Q: What is the target, and where does the starting nanobody sit on it? Residues in both chains are numbered sequentially along the sequence shown, not by an antibody scheme.
Target, a HicB-like antitoxin from Paracoccaceae: MEYIYSVLIDKNSGSWTARCPAMEEFGARTGGETKEEALTHLHGILLMILLDLEEKELAIPTDKMVLNGAKITINTGTE
Starting nanobody: QVQLQESGGGLVQAGGSLRLSCAASGRTSSIHMMGWFRQAPGKEREFVAAIFWDTGFTNYADSVKGRFTISRDNAKNTVYLQMNSLKPEDTAVYYCAALDRNKTLGPKAYWGQGTQVTVSS

This is the structural model for those sequences.
Amino acid sequence: MEYIYSVLIDKNSGSWTARCPAMEEFGARTGGETKEEALTHLHGILLMILLDLEEKELAIPTDKMVLNGAKITINTGTE
Amino acid sequence: QVQLQESGGGLVQAGGSLRLSCAASGRTSSIHMMGWFRQAPGKEREFVAAIFWDTGFTNYADSVKGRFTISRDNAKNTVYLQMNSLKPEDTAVYYCAALDRNKTLGPKAYWGQGTQVTVSS
């Protein structure tokens, strides 16, 4: 299954924060020393959450669109 | 195909420390990431910390950064979570998690059965 979510990326005090508004209740906020590192960490975390929700047959959050936000694509490999 | 076993949970006073362990067994050769999630009563399971197997990168939820440290023992396929300066809001069941990136079968998440951490004031 392929999922596309809006993400917000911010720089503060020399580090980067990436967060996924649709998935914040699952802890979909992370950081990194670079923008790319923060996004890579977020991708792994989102993939684990989505695999768990799919296995449990729980509701998959719908995207919360954001202005000037980036997109992240997660592929769980299921249909 | 991957089994995860947590240990190290318990009851501790605020400001105290605990160290959680998680051993992975079975078909572990394609594990990409291992880490910890937690679930407090009435809340969704949330991310705590992870370590990426191929690069050694560590990642922490903001709420635990500077207090928790994830580490690994590559020879034993084991990760550890050192939890310092514990707060009552850290009270939860802590689940070990592994992300397997098997190229034939696709990605798969594995979860431990959980270990209770209770932080009293």
């Amino acid at each position: 299954m392929e999922y596309i979510y809006s993400v917000l990326i911010d720089k503060n005090s020399g580090s980067w924060t990436a967060r996924c508004p649709a998935m914040e209740e699952f802890g979909a906020r992370t950081g990194g020393e670079t923008k790319e590192e923060a996004l890579t960490h977020l991708h792994g975390i989102l993939l684990m959450i989505l695999l768990d929700l799919e296995e449990k047959e729980l509701a998959i959050p719908t995207d919360k669109m954001v202005l000037n936000g980036a997109k992240i694509t997660i592929n769980t490999g299921t249909e | 195909q991957v089994q995860l076993q947590e240990s190290g949970g318990g009851l501790v006073q605020a400001g105290g420390s605990l160290r959680l362990s998680c051993a992975a067994s079975g078909r572990t050769s394609s594990i990409h990431m291992m880490g910890w999630f937690r679930q407090a009563p009435g809340k969704e399971r949330e991310f705590v910390a992870a370590i990426f197997w191929d690069t050694g990168f560590t990642n922490y939820a903001d709420s635990v950064k500077g207090r928790f440290t994830i580490s690994r023992d590559n020879a034993k396929n084991t990760v550890y979570l050192q939890m310092n300066s514990l707060k009552p809001e850290d009270t939860a069941v802590y689940y070990c998690a592994a992300l397997d990136r098997n190229k034939t079968l696709g990605p798969k998440a594995y979860w431990g059965q959980g270990t209770q951490v209770t932080v009293s004031s």

A: The nanobody lies across target helix residues 40 to 56 and reaches the neighbouring strand at T30. Binder M33 touches target G44 and M48, F52 lies on H41, and N59 meets T30. In CDR3, A97 and L99 rest on M48, L99 and P107 on L47, and A109 on L51. From the framework, F37 and W111 also cover M48, F47 reaches G27 and I45, and R45 forms a salt bridge with D52, although K56, another positive charge, is close by. All of this, outcomes included, is a structure prediction model's opinion of the interface, not a laboratory result.

Q: Trial 1 combines M33->N, P107->K and A109->L. The old residues touch G44 and M48, L47, and L51 respectively. What happens?

A: The trio is predicted to improve binding by a large margin, so all three mutations carry forward. L109 now covers M48, L51 and D52. K107 keeps L47 and adds N75, including a hydrogen bond to its backbone, while N33 makes only light contact. A likely contributor is the larger greasy surface of leucine at 109, but the trial doesn't separate the three.

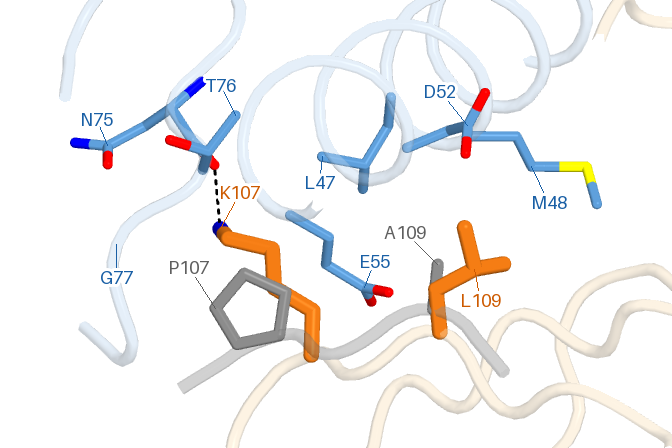
Mutations P107->K and A109->L near target L47, M48, D52 and N75, with old side chains gray, new ones orange and target residues blue. The close-ups each come from a single predicted structure, whose polar contacts are dashed; only those that persist from model to model count as bonds in the text.

Q: Trial 2 takes F57->A, N59->E and G106->K. In the parent sequence, F57 covers T30, G31 and H41; N59 touches T30 and I45 and hydrogen-bonds to the backbone of G27; G106 grazes T78. Does the set help?

A: It scores far below the parent sequence, which stays unchanged. A57 only grazes H41. E59 keeps T30 and I45 but trades its G27 bond for one to the backbone of G31, and K106 finds G77. The loss of a broad aromatic side chain at 57 probably hurts, though its share can't be isolated.

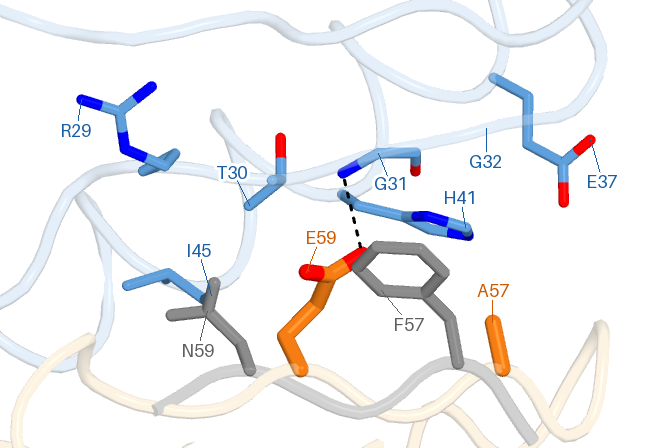
Mutations F57->A and N59->E beside target T30, G31, H41 and I45.

Q: Trial 3 makes A50->M, T55->L and N59->L. A50 lightly touches I45 and M48, T55 packs against H41 and hydrogen-bonds to it, and N59 has the contacts just described. And the outcome?

A: Binding is predicted to be heavily impaired, and the parent sequence stands. M50 gains firmer contact with I45 and M48, but L55 has no lasting partner, L59 moves to H41 and I45, and the whole nanobody shifts. Leucine can't replace the side-chain hydrogen bonds lost at 55 and 59, which may be part of the problem.

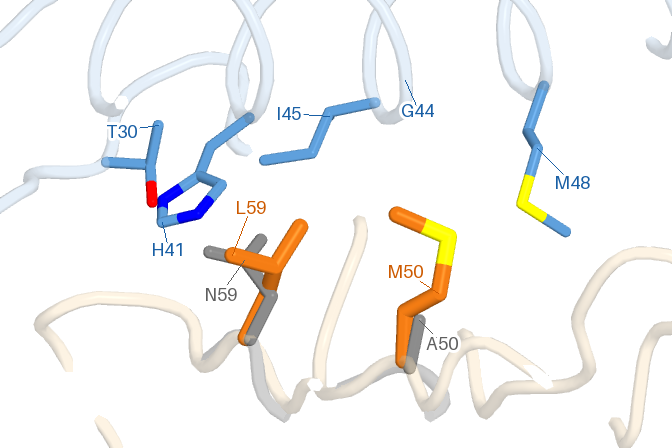
Mutations A50->M and N59->L near target T30, H41, I45 and M48, with the old binder laid onto the new pose.

Q: Trial 4 pairs N33->F with F57->N. N33 lightly touches G44, I45 and M48; F57 covers T30, G31 and H41. How does the pair do?

A: Far below the parent sequence, which is kept. F33 settles on G44, N57 retains only H41, and framework F47 loses I45. Asparagine is smaller than phenylalanine and has no aromatic ring, a plausible reason for the thinner contact at 57, but the effect of F33 isn't separated.

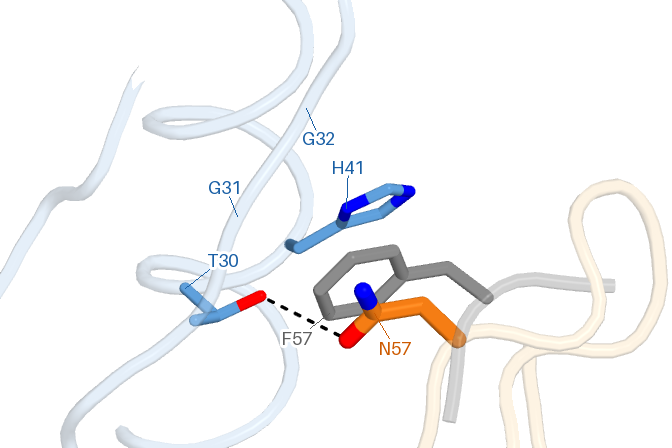
Mutation F57->N beside target T30, G31 and H41.

Q: Trial 5 tries K107->I and L109->M. K107 touches L47 and N75 and bonds to the N75 backbone; L109 covers M48, L51 and D52. What changes?

A: Very little: the pair scores level with the parent sequence and isn't adopted. I107 keeps L47 but gives up N75, while M109 touches the same three residues as leucine did. Methionine is also greasy and of similar size, which probably explains why it fits.

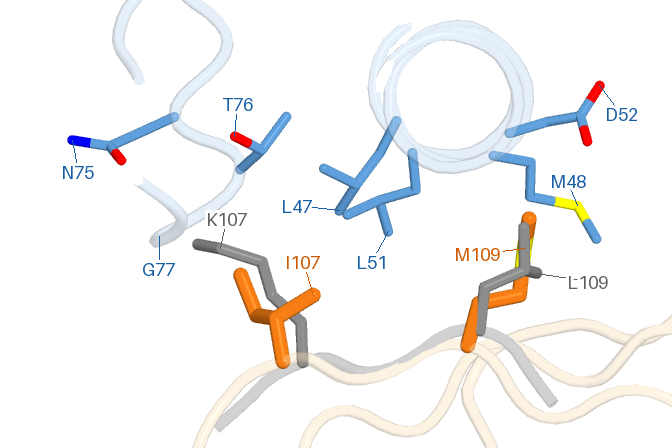
Mutations K107->I and L109->M near target L47, M48, L51 and N75.

Q: Trial 6 swaps F52->I and F57->Y. F52 touches H41, G44 and I45, and F57 again covers T30, G31 and H41. Which way does it go?

A: Neither way; predicted binding is about equal, and the parent sequence remains. Y57 holds all three contacts and adds a hydrogen bond to the backbone of G31. I52 keeps H41 and I45 but drops G44, and F47 loses I45. Tyrosine retains the aromatic ring, which likely preserves the contact at 57.

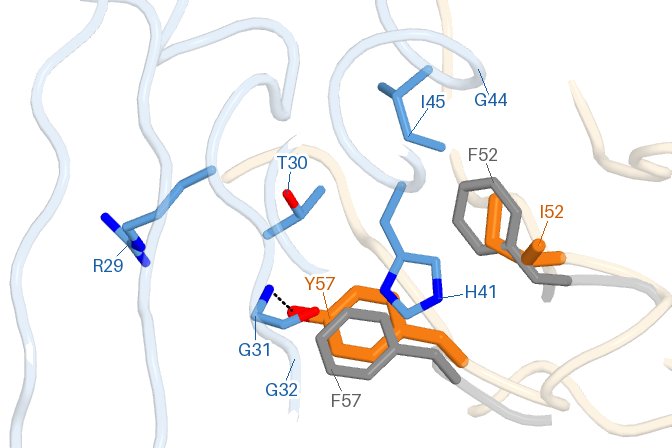
Mutations F52->I and F57->Y near target T30, G31, H41 and I45.

Q: Trial 7 brings A50->S, L99->I and L109->K. A50 lightly touches I45 and M48, L99 packs on G44 and L47, and L109 covers M48, L51 and D52. Does a charge at 109 work?

A: This combination is predicted to impair binding severely, so nothing is adopted. K109 forms a salt bridge with E55 and bonds to the backbone of L51, but leaves M48. I99 exchanges G44 and L47 for M48, and S50 changes little. Perhaps the new charge pair doesn't repay the lost greasy contact, but L99->I is a suspect too.

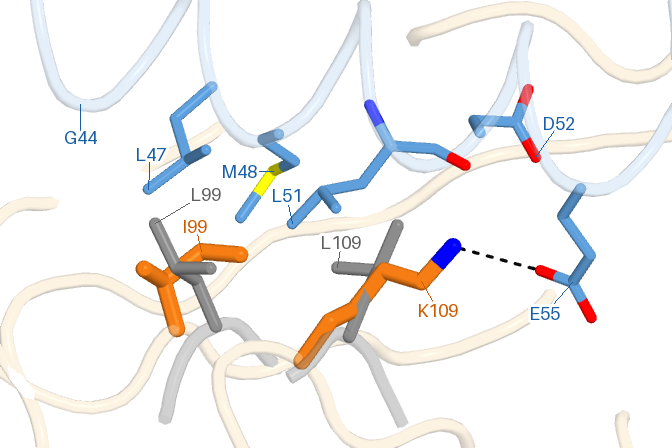
Mutations L99->I and L109->K near target L47, M48, L51 and E55.

Q: Trial 8 installs three aromatics: N59->Y, L99->F and L109->W. The old residues touch T30, I45 and the G27 backbone; G44 and L47; and M48, L51 and D52. Is there room?

A: The set scores far below the parent sequence, which stays. The model doesn't settle on a reliable arrangement, so no new contacts can be read. Added bulk at three places may be too much, but which residue matters most is unknown.

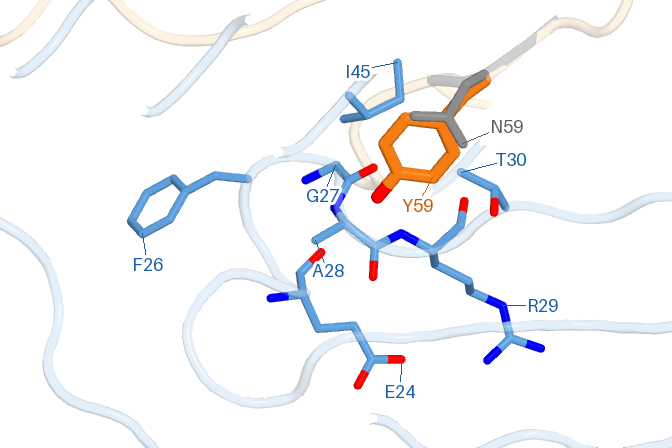
Mutation N59->Y near target G27, T30 and I45, with the variant laid onto the earlier design's pose.

Q: Trial 9 is T55->D with K107->T. T55 packs on and hydrogen-bonds to H41; K107 touches L47 and N75, with its bond to the N75 backbone. What does the prediction say?

A: Binding is predicted to improve clearly, and both mutations join the parent sequence. D55 keeps the hydrogen bond to H41, and T107 keeps L47 while releasing N75. Elsewhere, binder D62 gains a salt bridge with target R29, and F57 loses T30. That new pairing of opposite charges may help, though the two mutations aren't tested apart.

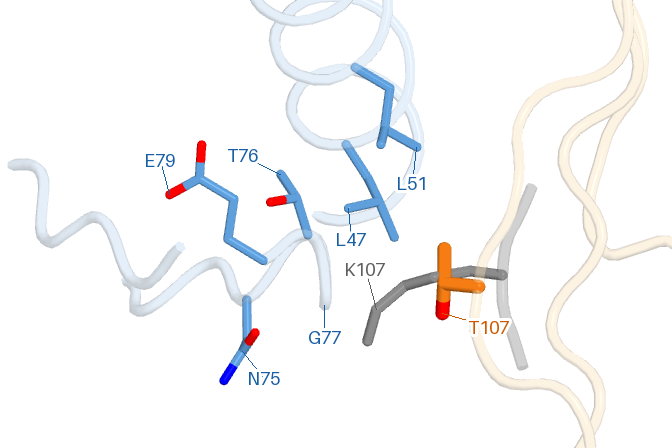
Mutation K107->T near target L47, N75 and T76.

Q: Trial 10 changes F57->W, N59->S and R101->M. F57 now touches G31 and H41; N59 packs on T30 and I45 and hydrogen-bonds to T30 and the R29 backbone; R101 lies on L47. Better or worse?

A: The trio scores clearly above the parent sequence and becomes the new one. W57 covers G31, G32 and H41, and bonds to T30 and the backbone of G31. S59 keeps only its T30 bond, and M101 stays on L47. Tryptophan offers a wide aromatic surface plus a polar group, a reasonable but unisolated explanation. One blemish is that D55 now lies near E37, also negative.

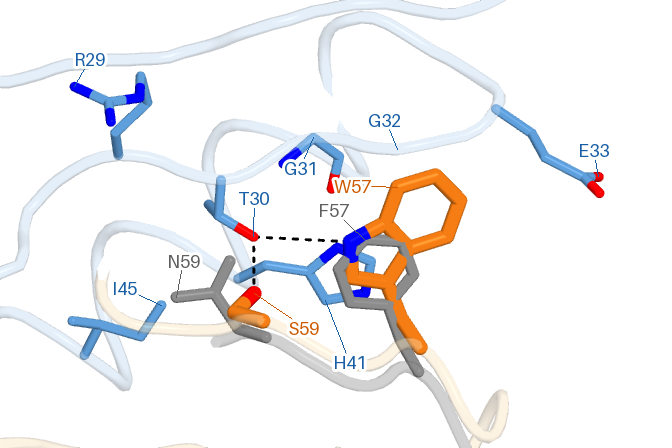
Mutations F57->W and N59->S near target T30, G31, G32 and H41.

Q: Trial 11 tests A50->L, L99->W and M101->R. A50 grazes M48, L99 packs on G44, L47 and M48, and M101 rests on L47. How does it fare?

A: Predicted binding falls a long way, and the parent sequence holds. No dependable pose emerges, so there are no contacts to compare. Arginine at 101 was present in earlier parent sequences, so the larger side chains at 50 and 99 look more suspect, without proof.

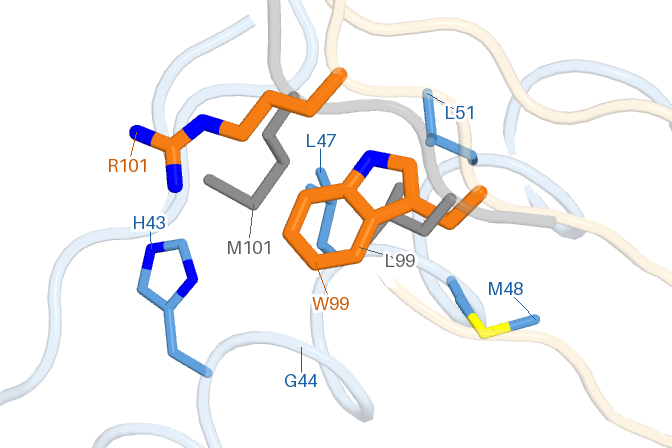
Mutations L99->W and M101->R near target G44, L47 and M48.

Q: Trial 12 has F52->R, M101->W and L109->V. F52 touches H41 and I45, M101 touches L47, and L109 touches M48 and L51. The result?

A: Far below the parent sequence, with none of the three kept. Again the model gives no trustworthy placement. Arginine puts a positive charge where a greasy ring met I45, a possible cause, but the other two mutations could contribute.

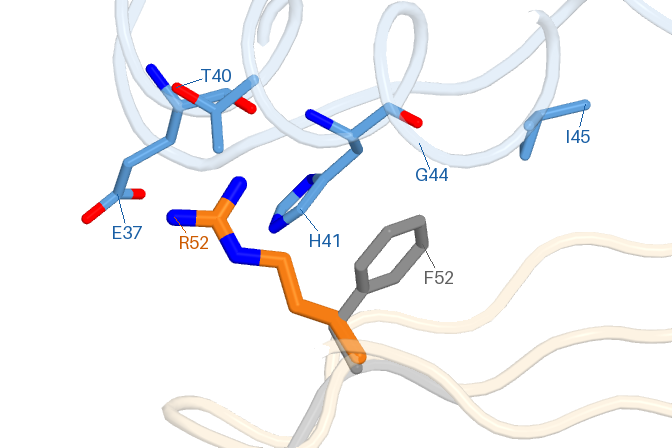
Mutation F52->R near target H41, G44 and I45, with the variant laid onto the earlier design's pose.

Q: Trial 13 uses gentler swaps, F52->L and L99->I. F52 touches H41 and I45; L99 touches G44, L47 and M48. Do they pass?

A: No: this pair is predicted to impair binding strongly, and the parent sequence is retained. L52 keeps H41 but loses I45. I99 gives up G44 and gains L51. W57 loses its T30 hydrogen bond, although S59 gains one to the backbone of G27. These mixed changes don't clearly explain so large a drop.

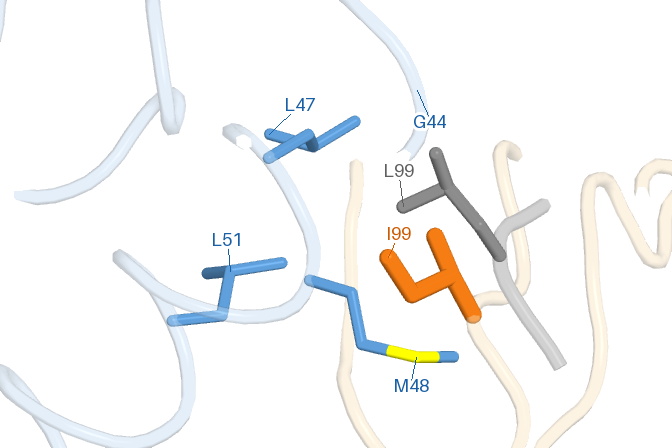
Mutation L99->I near target G44, L47, M48 and L51.

Q: Trial 14 proposes D55->P, S59->T and L109->Y. D55 packs on and bonds to H41, S59 bonds to T30, and L109 covers M48 and L51. What follows?

A: A steep predicted loss, leaving the parent sequence as it was. The pose is too uncertain to read. Proline's side chain can't form the hydrogen bond that D55 makes to H41, which may matter, but the blame can't be divided.

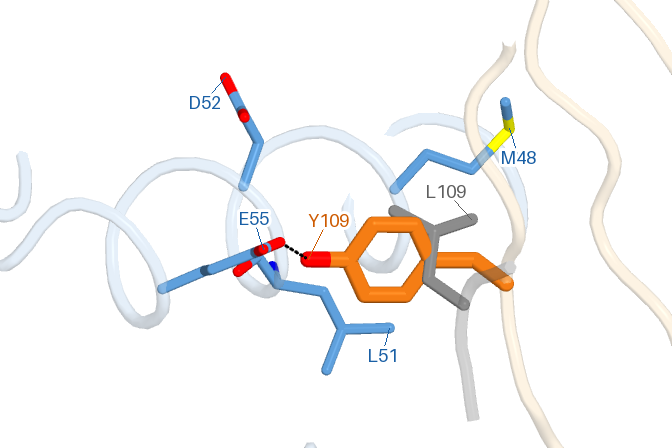
Mutation L109->Y near target M48, L51 and D52.

Q: Trial 15 sets A50->V and L109->I. A50 grazes M48, and L109 covers M48 and L51. Is there a difference?

A: None worth acting on: the pair scores about the same, and the parent sequence continues. V50 packs on I45, I109 holds both old contacts, F52 regains G44 and F47 loses M48. Isoleucine matches leucine in size and greasiness, which probably lets it serve at 109.

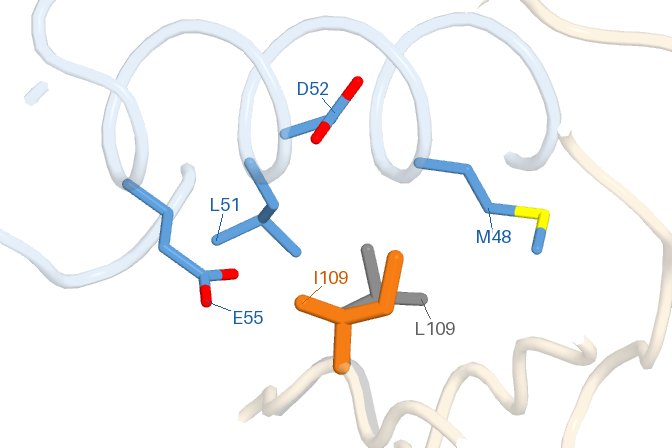
Mutation L109->I near target M48 and L51.

Q: Trial 16 introduces A50->Y, W57->N and S59->V. A50 grazes M48; W57 covers G31, G32 and H41 and bonds to T30 and the G31 backbone; S59 bonds to T30. Does Y50 pay its way?

A: The set scores plainly below the parent sequence, which is kept. Y50 gains G27, I45, M48 and a bond to the backbone of F26. N57 keeps only the G31 backbone bond, and V59 packs on T30 without bonding to it. Losing the aromatic surface at 57 may outweigh those gains.

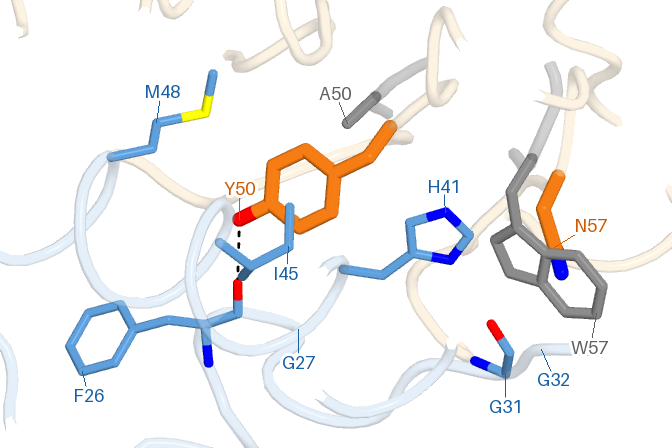
Mutations A50->Y and W57->N near target F26, G31, H41 and M48.

Q: Trial 17 applies A50->I, D55->Y and W57->Q. The old residues have the contacts already given: M48 for A50, H41 for D55, and the T30 to G32 strand plus H41 for W57. What results?

A: Binding is predicted to be badly impaired, so the parent sequence stays. The nanobody shifts, Y55 finds no stable partner, Q57 only brushes E37 and H41, and I50 makes light contacts. Glutamine has no aromatic ring to cover the strand, a likely part of the loss.

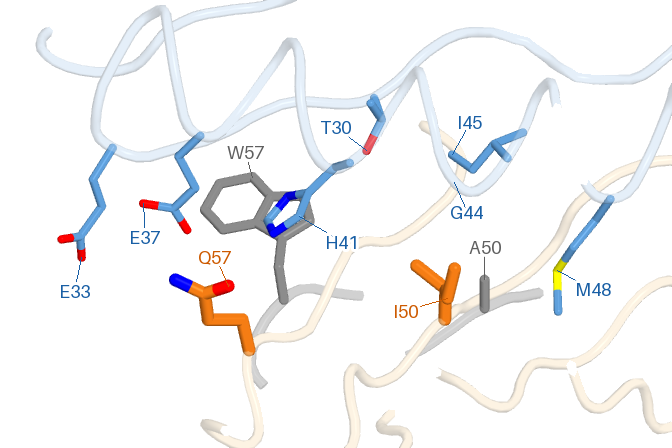
Mutations A50->I and W57->Q near target T30, E37, H41 and M48.

Q: Which design stands at the end?

A: The product of trial 10, which is predicted to bind far better than the starting nanobody. It carries M33->N, T55->D, F57->W, N59->S, R101->M, P107->T and A109->L.
Final design: QVQLQESGGGLVQAGGSLRLSCAASGRTSSIHNMGWFRQAPGKEREFVAAIFWDDGWTSYADSVKGRFTISRDNAKNTVYLQMNSLKPEDTAVYYCAALDMNKTLGTKLYWGQGTQVTVSS

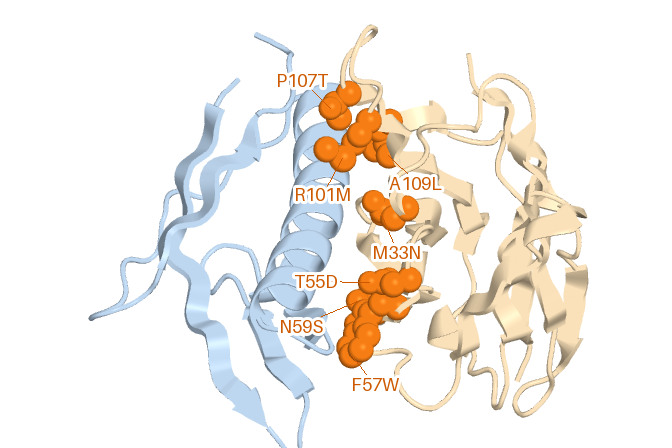
The whole final complex, with the target pale blue, the binder pale orange and the side chains that differ from the start as orange spheres.

Q: So what does this target want from a binder?

A: The predictions favor a greasy CDR3 over L47, M48 and L51. At 109, leucine serves, and methionine and isoleucine appear in sets that score level; lysine, valine, tyrosine and tryptophan appear only in losing sets. Leucine is the safe choice at 99, since every set replacing it fails. Position 107 is more forgiving, provided it still touches L47.

Around T30, G31 and H41, they favor a large aromatic at 57: tryptophan is in the best design and tyrosine holds level, while alanine, asparagine and glutamine occur only in losing sets. Position 55 suits a small polar residue that can bond to H41, and 59 suits asparagine or serine. At 52, phenylalanine is the safest choice, with isoleucine tolerated once. At 50, small alanine is favored and valine is tolerated; bigger side chains come only with losses.

In the framework, R45 pairs with D52, and D62 with R29, so both charges merit keeping. The things to avoid are a charge in the greasy patch, crowding at 50 or 99, and the loss of the aromatic at 57. Most of these mutations were tested in groups, so each lesson is a lean, not a proof.